Client: The target is the molybdopterin synthase sulfur carrier subunit from Bacteroidota.

Target sequence: MEIKYFGEIAEKTNKTNESISMEKQSLFELISYLENEYNILTKDIQIAVNHNLVSKDIDISFEDKDEVAILSPFAGG

Starting nanobody: QVQLQESGGGLVQAGGSLRLSCAASGSISGLLRMDWDRQAPGKQRELVATIGNNGEIYYADSVKGRFTISRDNAKNTVYLQMNSLKPEDTAVYYCNALEFTPDGDLVNYWGQGTQVTVSS

Backbone model:
């Protein structure tokens, strides 16, 4: 799956996008990946799927065509 | 493209209330999030509150419990109810909208701001 990083998140990951392979394409696996790989805490991010913010408390499955974006809750810019 | 118009600012005594409005208009592709920010003289602009297109809300610690952000779902309009105002809340309040372009880029739009002055 492809992930886009914006604002402060792009600075923390040092990239604007990333293609990753996950056995289970799910929101909770993505959150775990971000914490483990970049030490990015759940409280410090917002996640959008296909241009809509999603709750971080409810797991969802991603499809290969889904656009997934990670952004800061603070104003970007 | 997207234009934001703030309204509702003014002069109010400490302990009072104000309600700010921000209306988004123009060529709107898909607003992701709308924010209220503020900037006091000599200080950096700071986030006050956000509301996402999924309805999730965030507040800065300095305003939590006193300010309430809300949205009119039928309009691209957000409100900021400011209660228990303090002189420290004196600032220009800016509306900000965050939108994905059709190309998948993330862009910000800012209003011109509305002055809030809280007198003791």

Consultant: Every structure and binding outcome here is computed rather than measured.

Client: Numbering each chain sequentially, what does T50K do in the nanobody's CDR2?

Consultant: The design is far less likely to bind, by the model. Thr50 only grazes the target's Pro73, and with lysine there is no reliable placement of the nanobody. A long, charged side chain may not fit beside the target's C-terminal tail.

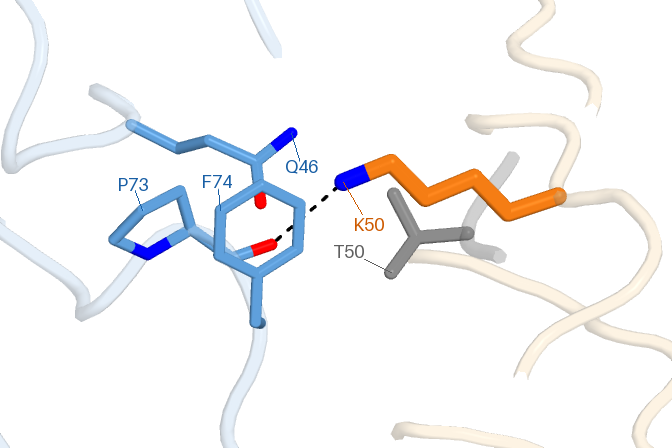
T50K near the target's Gln46, Pro73 and Phe74, with the old side chain gray, the new one orange and target residues blue. Here and below, any dashes link polar atoms that lie close in one sampled model; the text goes by what most predictions agree on, which may be fewer bonds.

Client: What about G104S, in CDR3?

Consultant: The modelled interface improves, making this the baseline. Glycine only brushes the target's Lys4, Phe6 and His51. Serine hydrogen-bonds to His51 and Glu67, while its backbone and that of the binder's Asp103 bond to Lys4. A small hydroxyl-bearing side chain seems well matched to this polar patch.

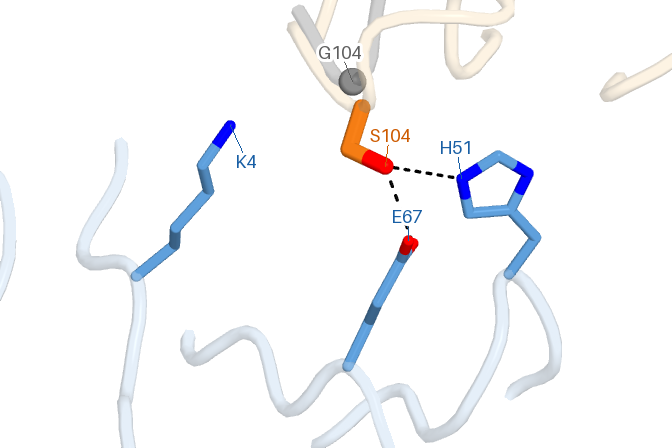
G104S with the target's Lys4, His51 and Glu67.

Client: And N108T, further along that loop?

Consultant: It is level by the score, so Asn108 stays. Asparagine lightly touches the target's Gly77, and threonine is similarly loose against Gly76 and Gly77. These terminal glycines offer little to grip besides backbone.

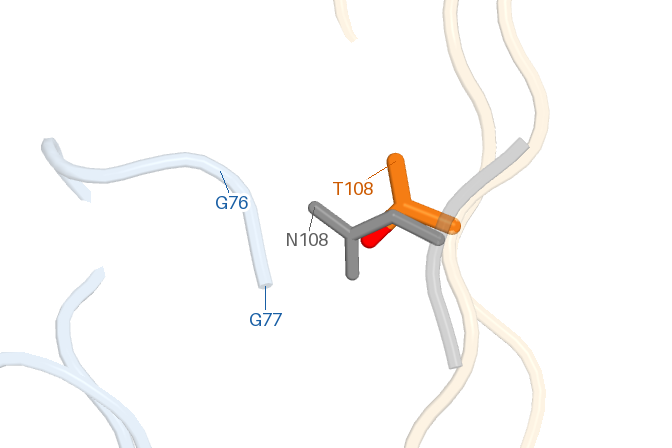
N108T with the target's Gly76 and Gly77.

Client: Suppose R33S in CDR1 comes with L106I in CDR3.

Consultant: The pair is predicted to destabilize the complex severely. Arg33 hydrogen-bonds to the target's Gln46 and Ser72 backbone and lies against Pro73, whereas serine merely skims the target's Leu53. Ile106 keeps leucine's contact with the target's Phe6 and adds Leu71, but CDR3's backbone bonds to Lys4 disappear. Losing arginine's reach is the likelier cause, though neither edit is isolated.

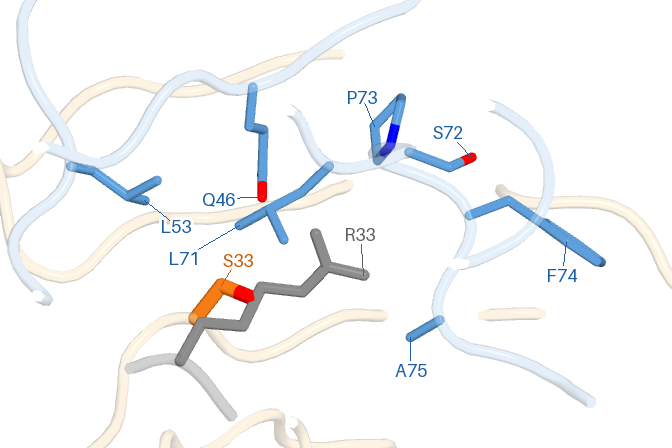
R33S with target residues including Gln46, Leu53, Ser72 and Pro73.

Client: How do F100T and D103E fare together in CDR3?

Consultant: That design is predicted to bind much more weakly. Phe100 covers the target's Phe6, Ala48, His51 and Ala69; threonine reaches only His51, albeit with a hydrogen bond. Glu103 retains the backbone bond to the target's Lys4, but the binder's Ser104 loses its bonds to Lys4 and His51. I suspect the threonine, although the pair cannot settle that.

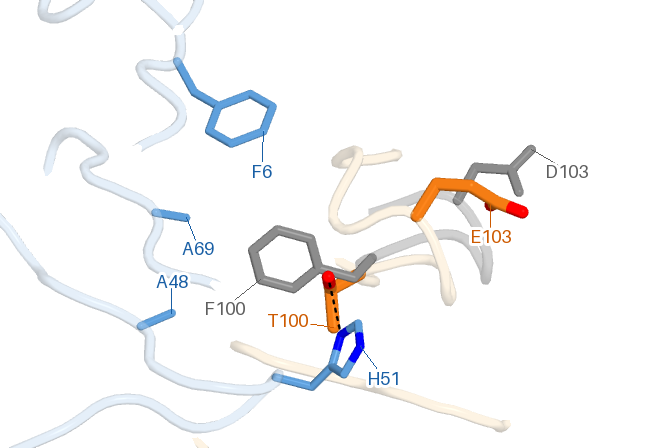
F100T and D103E with the target's Phe6, Ala48, His51 and Ala69.

Client: What happens with D103S alone?

Consultant: Predicted binding hardly moves, and the baseline stands. Asp103's backbone bond to the target's Lys4 gives way to a faint touch. Apparently neither that bond nor the negative charge is essential.

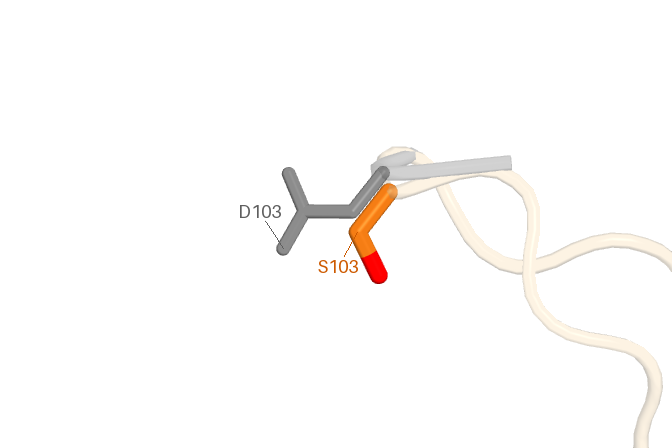
D103S, with no target residue close enough to be drawn.

Client: Next in CDR3, D105V with L106M?

Consultant: The modelled interface deteriorates. Asp105 forms a salt bridge with the target's Lys4, which uncharged valine cannot replace. Met106 rests against the target's Phe6 as leucine does, but the binder's Phe100 loses Ala48 and Asp103 loses its bond to Lys4. The missing salt bridge is a plausible cause, with methionine's share unknown.

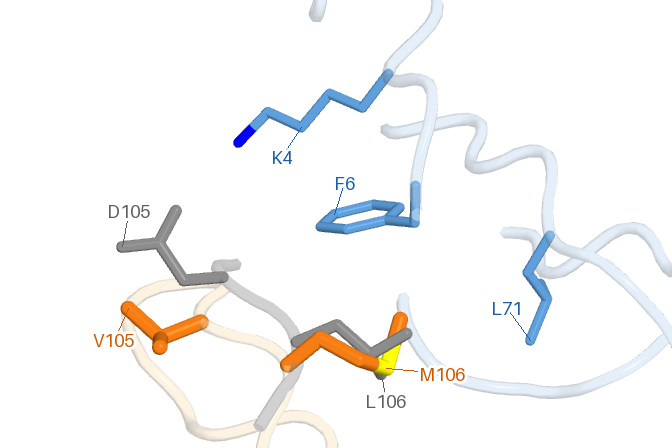
D105V and L106M with the target's Lys4, Phe6 and Leu71.

Client: Does F100W change anything?

Consultant: The design is about as likely to bind, by the model, so Phe100 remains. Tryptophan gives up the target's Phe6, keeps Ala48, His51 and Ala69, extends to Glu67 and Val68, and bonds to His51 through its backbone. Meanwhile the binder's Ser104 loses its bonds to His51 and Glu67, so gains and losses may cancel.

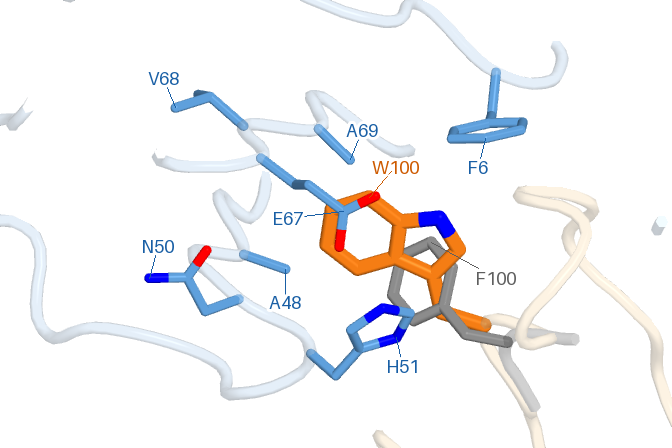
F100W with target residues including Phe6, Ala48, His51, Glu67, Val68 and Ala69.

Client: And F100M?

Consultant: There is no real change in predicted binding, and the edit is not kept. Of phenylalanine's target partners, methionine retains only His51, and the binder's Asp103 loses its bond to Lys4. The contacts don't explain why this costs so little, but an aromatic ring appears optional.

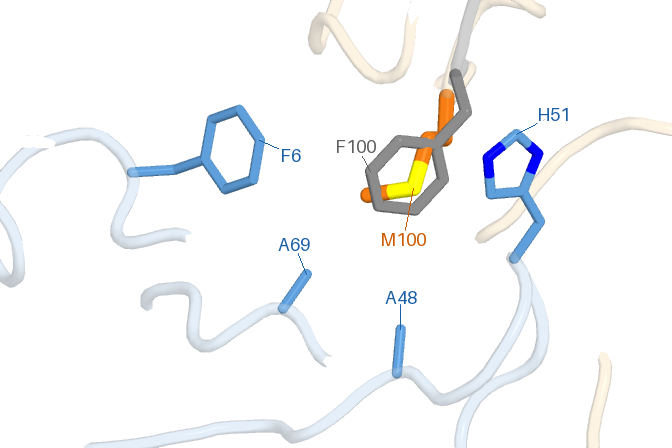
F100M with the target's Phe6, Ala48, His51 and Ala69.

Client: What comes of L32H in CDR1 plus N54L in CDR2?

Consultant: This design is far inferior by the score. In the baseline, Leu32 nestles against the target's Asn52, Leu53 and Leu71, while Asn54 leans on that same Leu53 and hydrogen-bonds to its backbone. The variant has no dependable binding arrangement. A polar ring among leucines could be responsible, as could the loss of the amide.

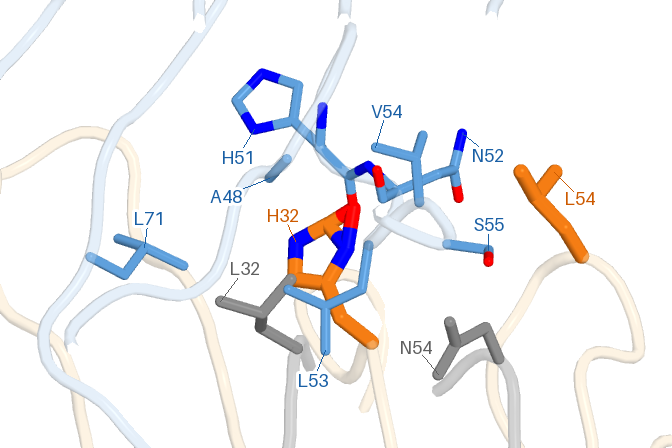
L32H and N54L with target residues including Asn52, Leu53 and Leu71.

Client: Take T50N and Y58Q, both in CDR2.

Consultant: Together they are predicted to stabilize the complex, and both join Ser104 in the baseline. Asn50 turns threonine's glancing contact with the target's Pro73 into a hydrogen bond to its backbone. Gln58 settles against Pro73, where tyrosine only grazes the target's Gln46. A compact amide may suit position 50 where lysine does not, but the credit belongs to the pair.

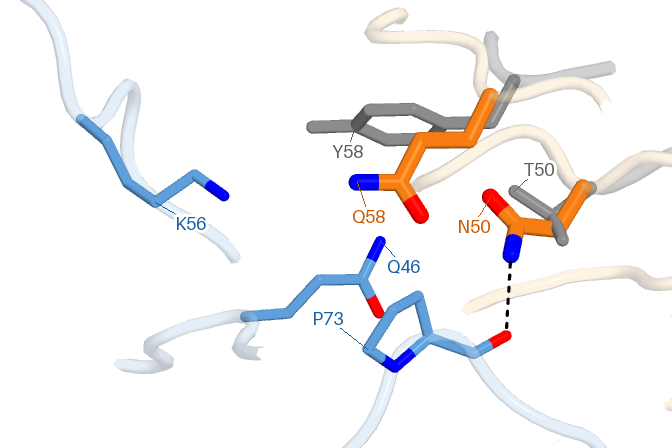
T50N and Y58Q with the target's Gln46, Lys56 and Pro73.

Client: What about neighboring I57T?

Consultant: The modelled interface is essentially unchanged, and Ile57 stays. Neither side chain makes lasting contact with the target, which probably explains the indifference.

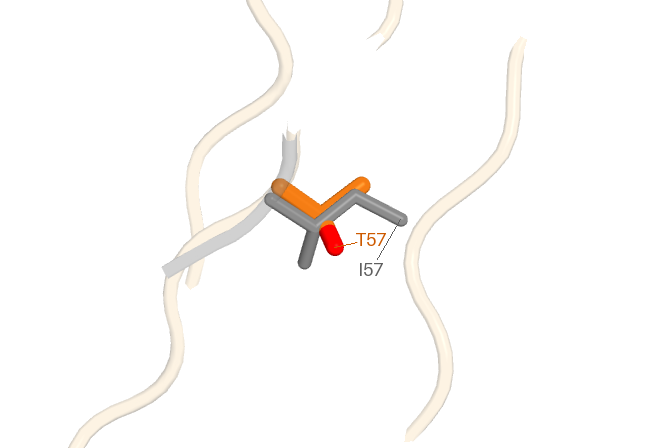
I57T, with no target residue near enough to appear.

Client: And D103E by itself?

Consultant: It ties with the baseline by the score and is left out. Asp103 now only brushes the target's Lys4, and glutamate's backbone bond to it brings no evident benefit. This points toward F100T as the trouble in the earlier pair, though the baseline has since changed.

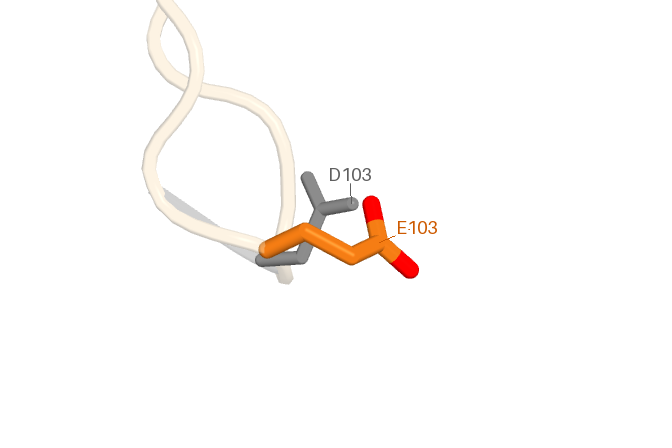
D103E, shown without target residues because none is close enough.

Client: How does N54K do in CDR2?

Consultant: Predicted binding holds steady, so Asn54 is retained. Lysine trades contact with the target's Leu53 for Asn52. The binder's Asn50 gains a hydrogen bond to the target's Gln46, but the bonds from binder Glu56 to target Ser55 and binder Ser104 to target Lys4 vanish. It looks like an even exchange.

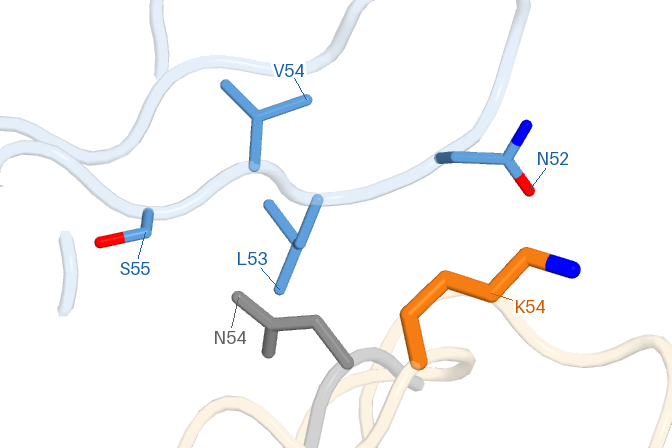
N54K with the target's Asn52, Leu53, Val54 and Ser55.

Client: What if N53L in CDR2 accompanies T101Y in CDR3?

Consultant: The nanobody becomes much less likely to bind, by the model. Its Asn53 hydrogen-bonds to the target's Asn52 and the backbones of His51 and Leu53, while its Thr101 hardly meets His51. The edited design finds no convincing position on the target. Leucine's side chain cannot make those bonds, though bulky tyrosine might also interfere.

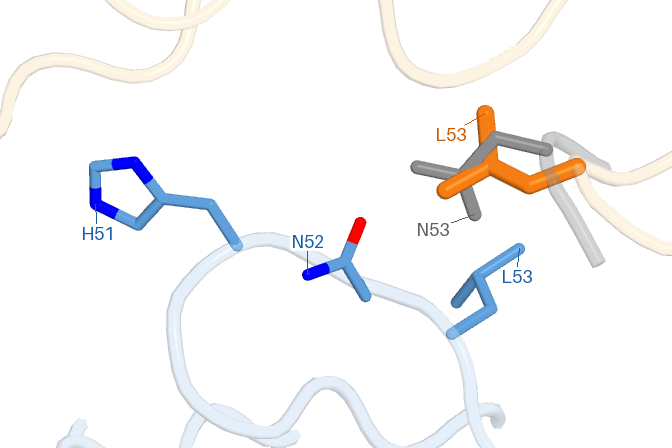
N53L laid onto the earlier design's pose, with the target's His51, Asn52 and Leu53.

Client: And E99V, in CDR3?

Consultant: This design is predicted to bind more tightly and becomes the baseline. Neither glutamate nor valine stays in touch with the target. Elsewhere, the binder's Leu32 gains contact with the target's Leu71, and its Glu56 loses the bond to the target's Ser55. The effect seems indirect, perhaps through loop shape or removal of a charge.

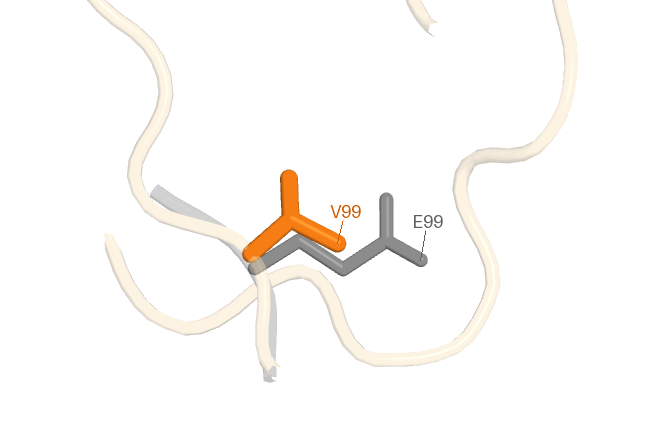
E99V, with no target residue within drawing range.

Client: What does N54H do?

Consultant: The modelled interface deteriorates sharply. Histidine keeps asparagine's contact and backbone bond with the target's Leu53 and adds Val54, but the whole nanobody shifts. Its Arg33 loses the bonds to the target's Gln46 and Ser72, and its Leu32 leaves Leu71, despite a new bond from binder Ser29 to target His51. Since lysine is tolerated, the rigid ring may matter more than size.

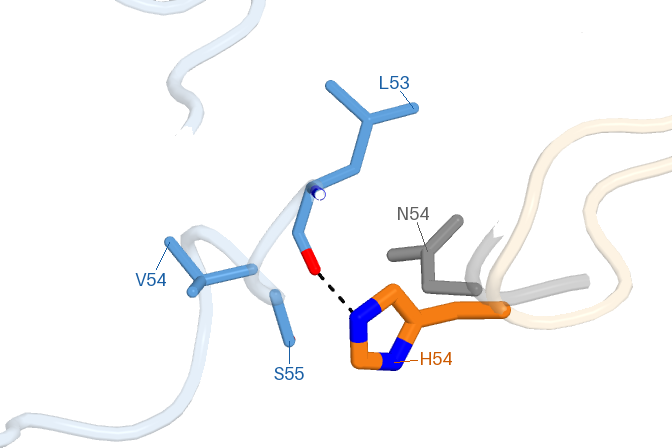
N54H with the target's Leu53, Val54 and Ser55.

Client: And F100L?

Consultant: It is predicted to destabilize the complex greatly. Leucine keeps the target's Phe6 and His51, with a backbone bond to the latter, but misses Ala48 and Ala69. The binder's Leu32 loses the target's Asn52 and Leu53, and its Ser104 no longer bonds to His51. Methionine is tolerated with less contact, so lost coverage alone is no explanation. Branching near the backbone, shared with threonine, may disturb the neighbors.

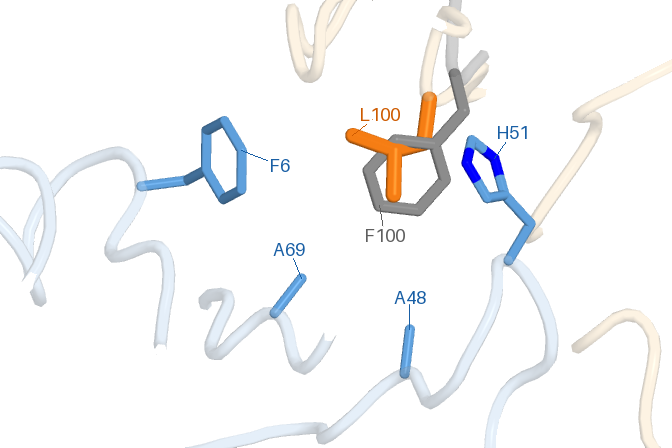
F100L with the target's Phe6, Ala48, His51 and Ala69.

Client: Which design comes out best overall?

Consultant: The one carrying T50N, Y58Q, E99V and G104S. It is far superior to the start by the score, and its interface is predicted with confidence.

Final sequence: QVQLQESGGGLVQAGGSLRLSCAASGSISGLLRMDWDRQAPGKQRELVANIGNNGEIQYADSVKGRFTISRDNAKNTVYLQMNSLKPEDTAVYYCNALVFTPDSDLVNYWGQGTQVTVSS

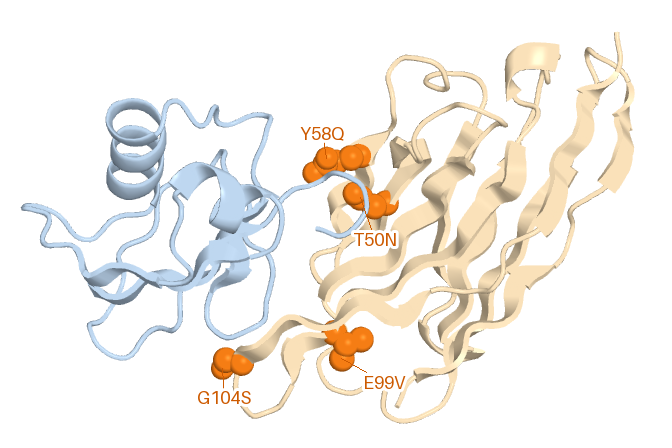
The final complex, with the target pale blue, the binder pale orange and side chains that differ from the start as orange spheres.

Client: So what does this target want from a binder?

Consultant: The predictions favor hydrophobic cover for its strands, ringed by hydrogen bonds. The binder's Phe100 spans the target's Phe6, Ala48, His51 and Ala69, with tryptophan or methionine tolerated in its place. Binder Leu32 and Leu106 meet the target's Leu71, and Leu106 also meets Phe6.

Around them, the model favors small polar side chains: binder Ser104 for the target's Lys4, His51 and Glu67, and binder Asn53 and Asn54 for the loop from His51 to Leu53. The target's tail is held by binder Arg33, which also reaches Gln46, by Asn50 at Pro73, and by Asn108 at Gly76, with framework Leu47 and Asp37 against Phe74 and Ala75. Gln58 is favored as Asn50's partner edit, and valine over glutamate at 99. Positions 57, 103 and 108 tolerate the edits tried.

The predictions argue against lysine at 50, histidine at 54 and leucine at 100. Threonine at 100 and replacements for Leu32, Arg33, Asn53 or Asp105 also look risky, though that evidence comes only from paired edits.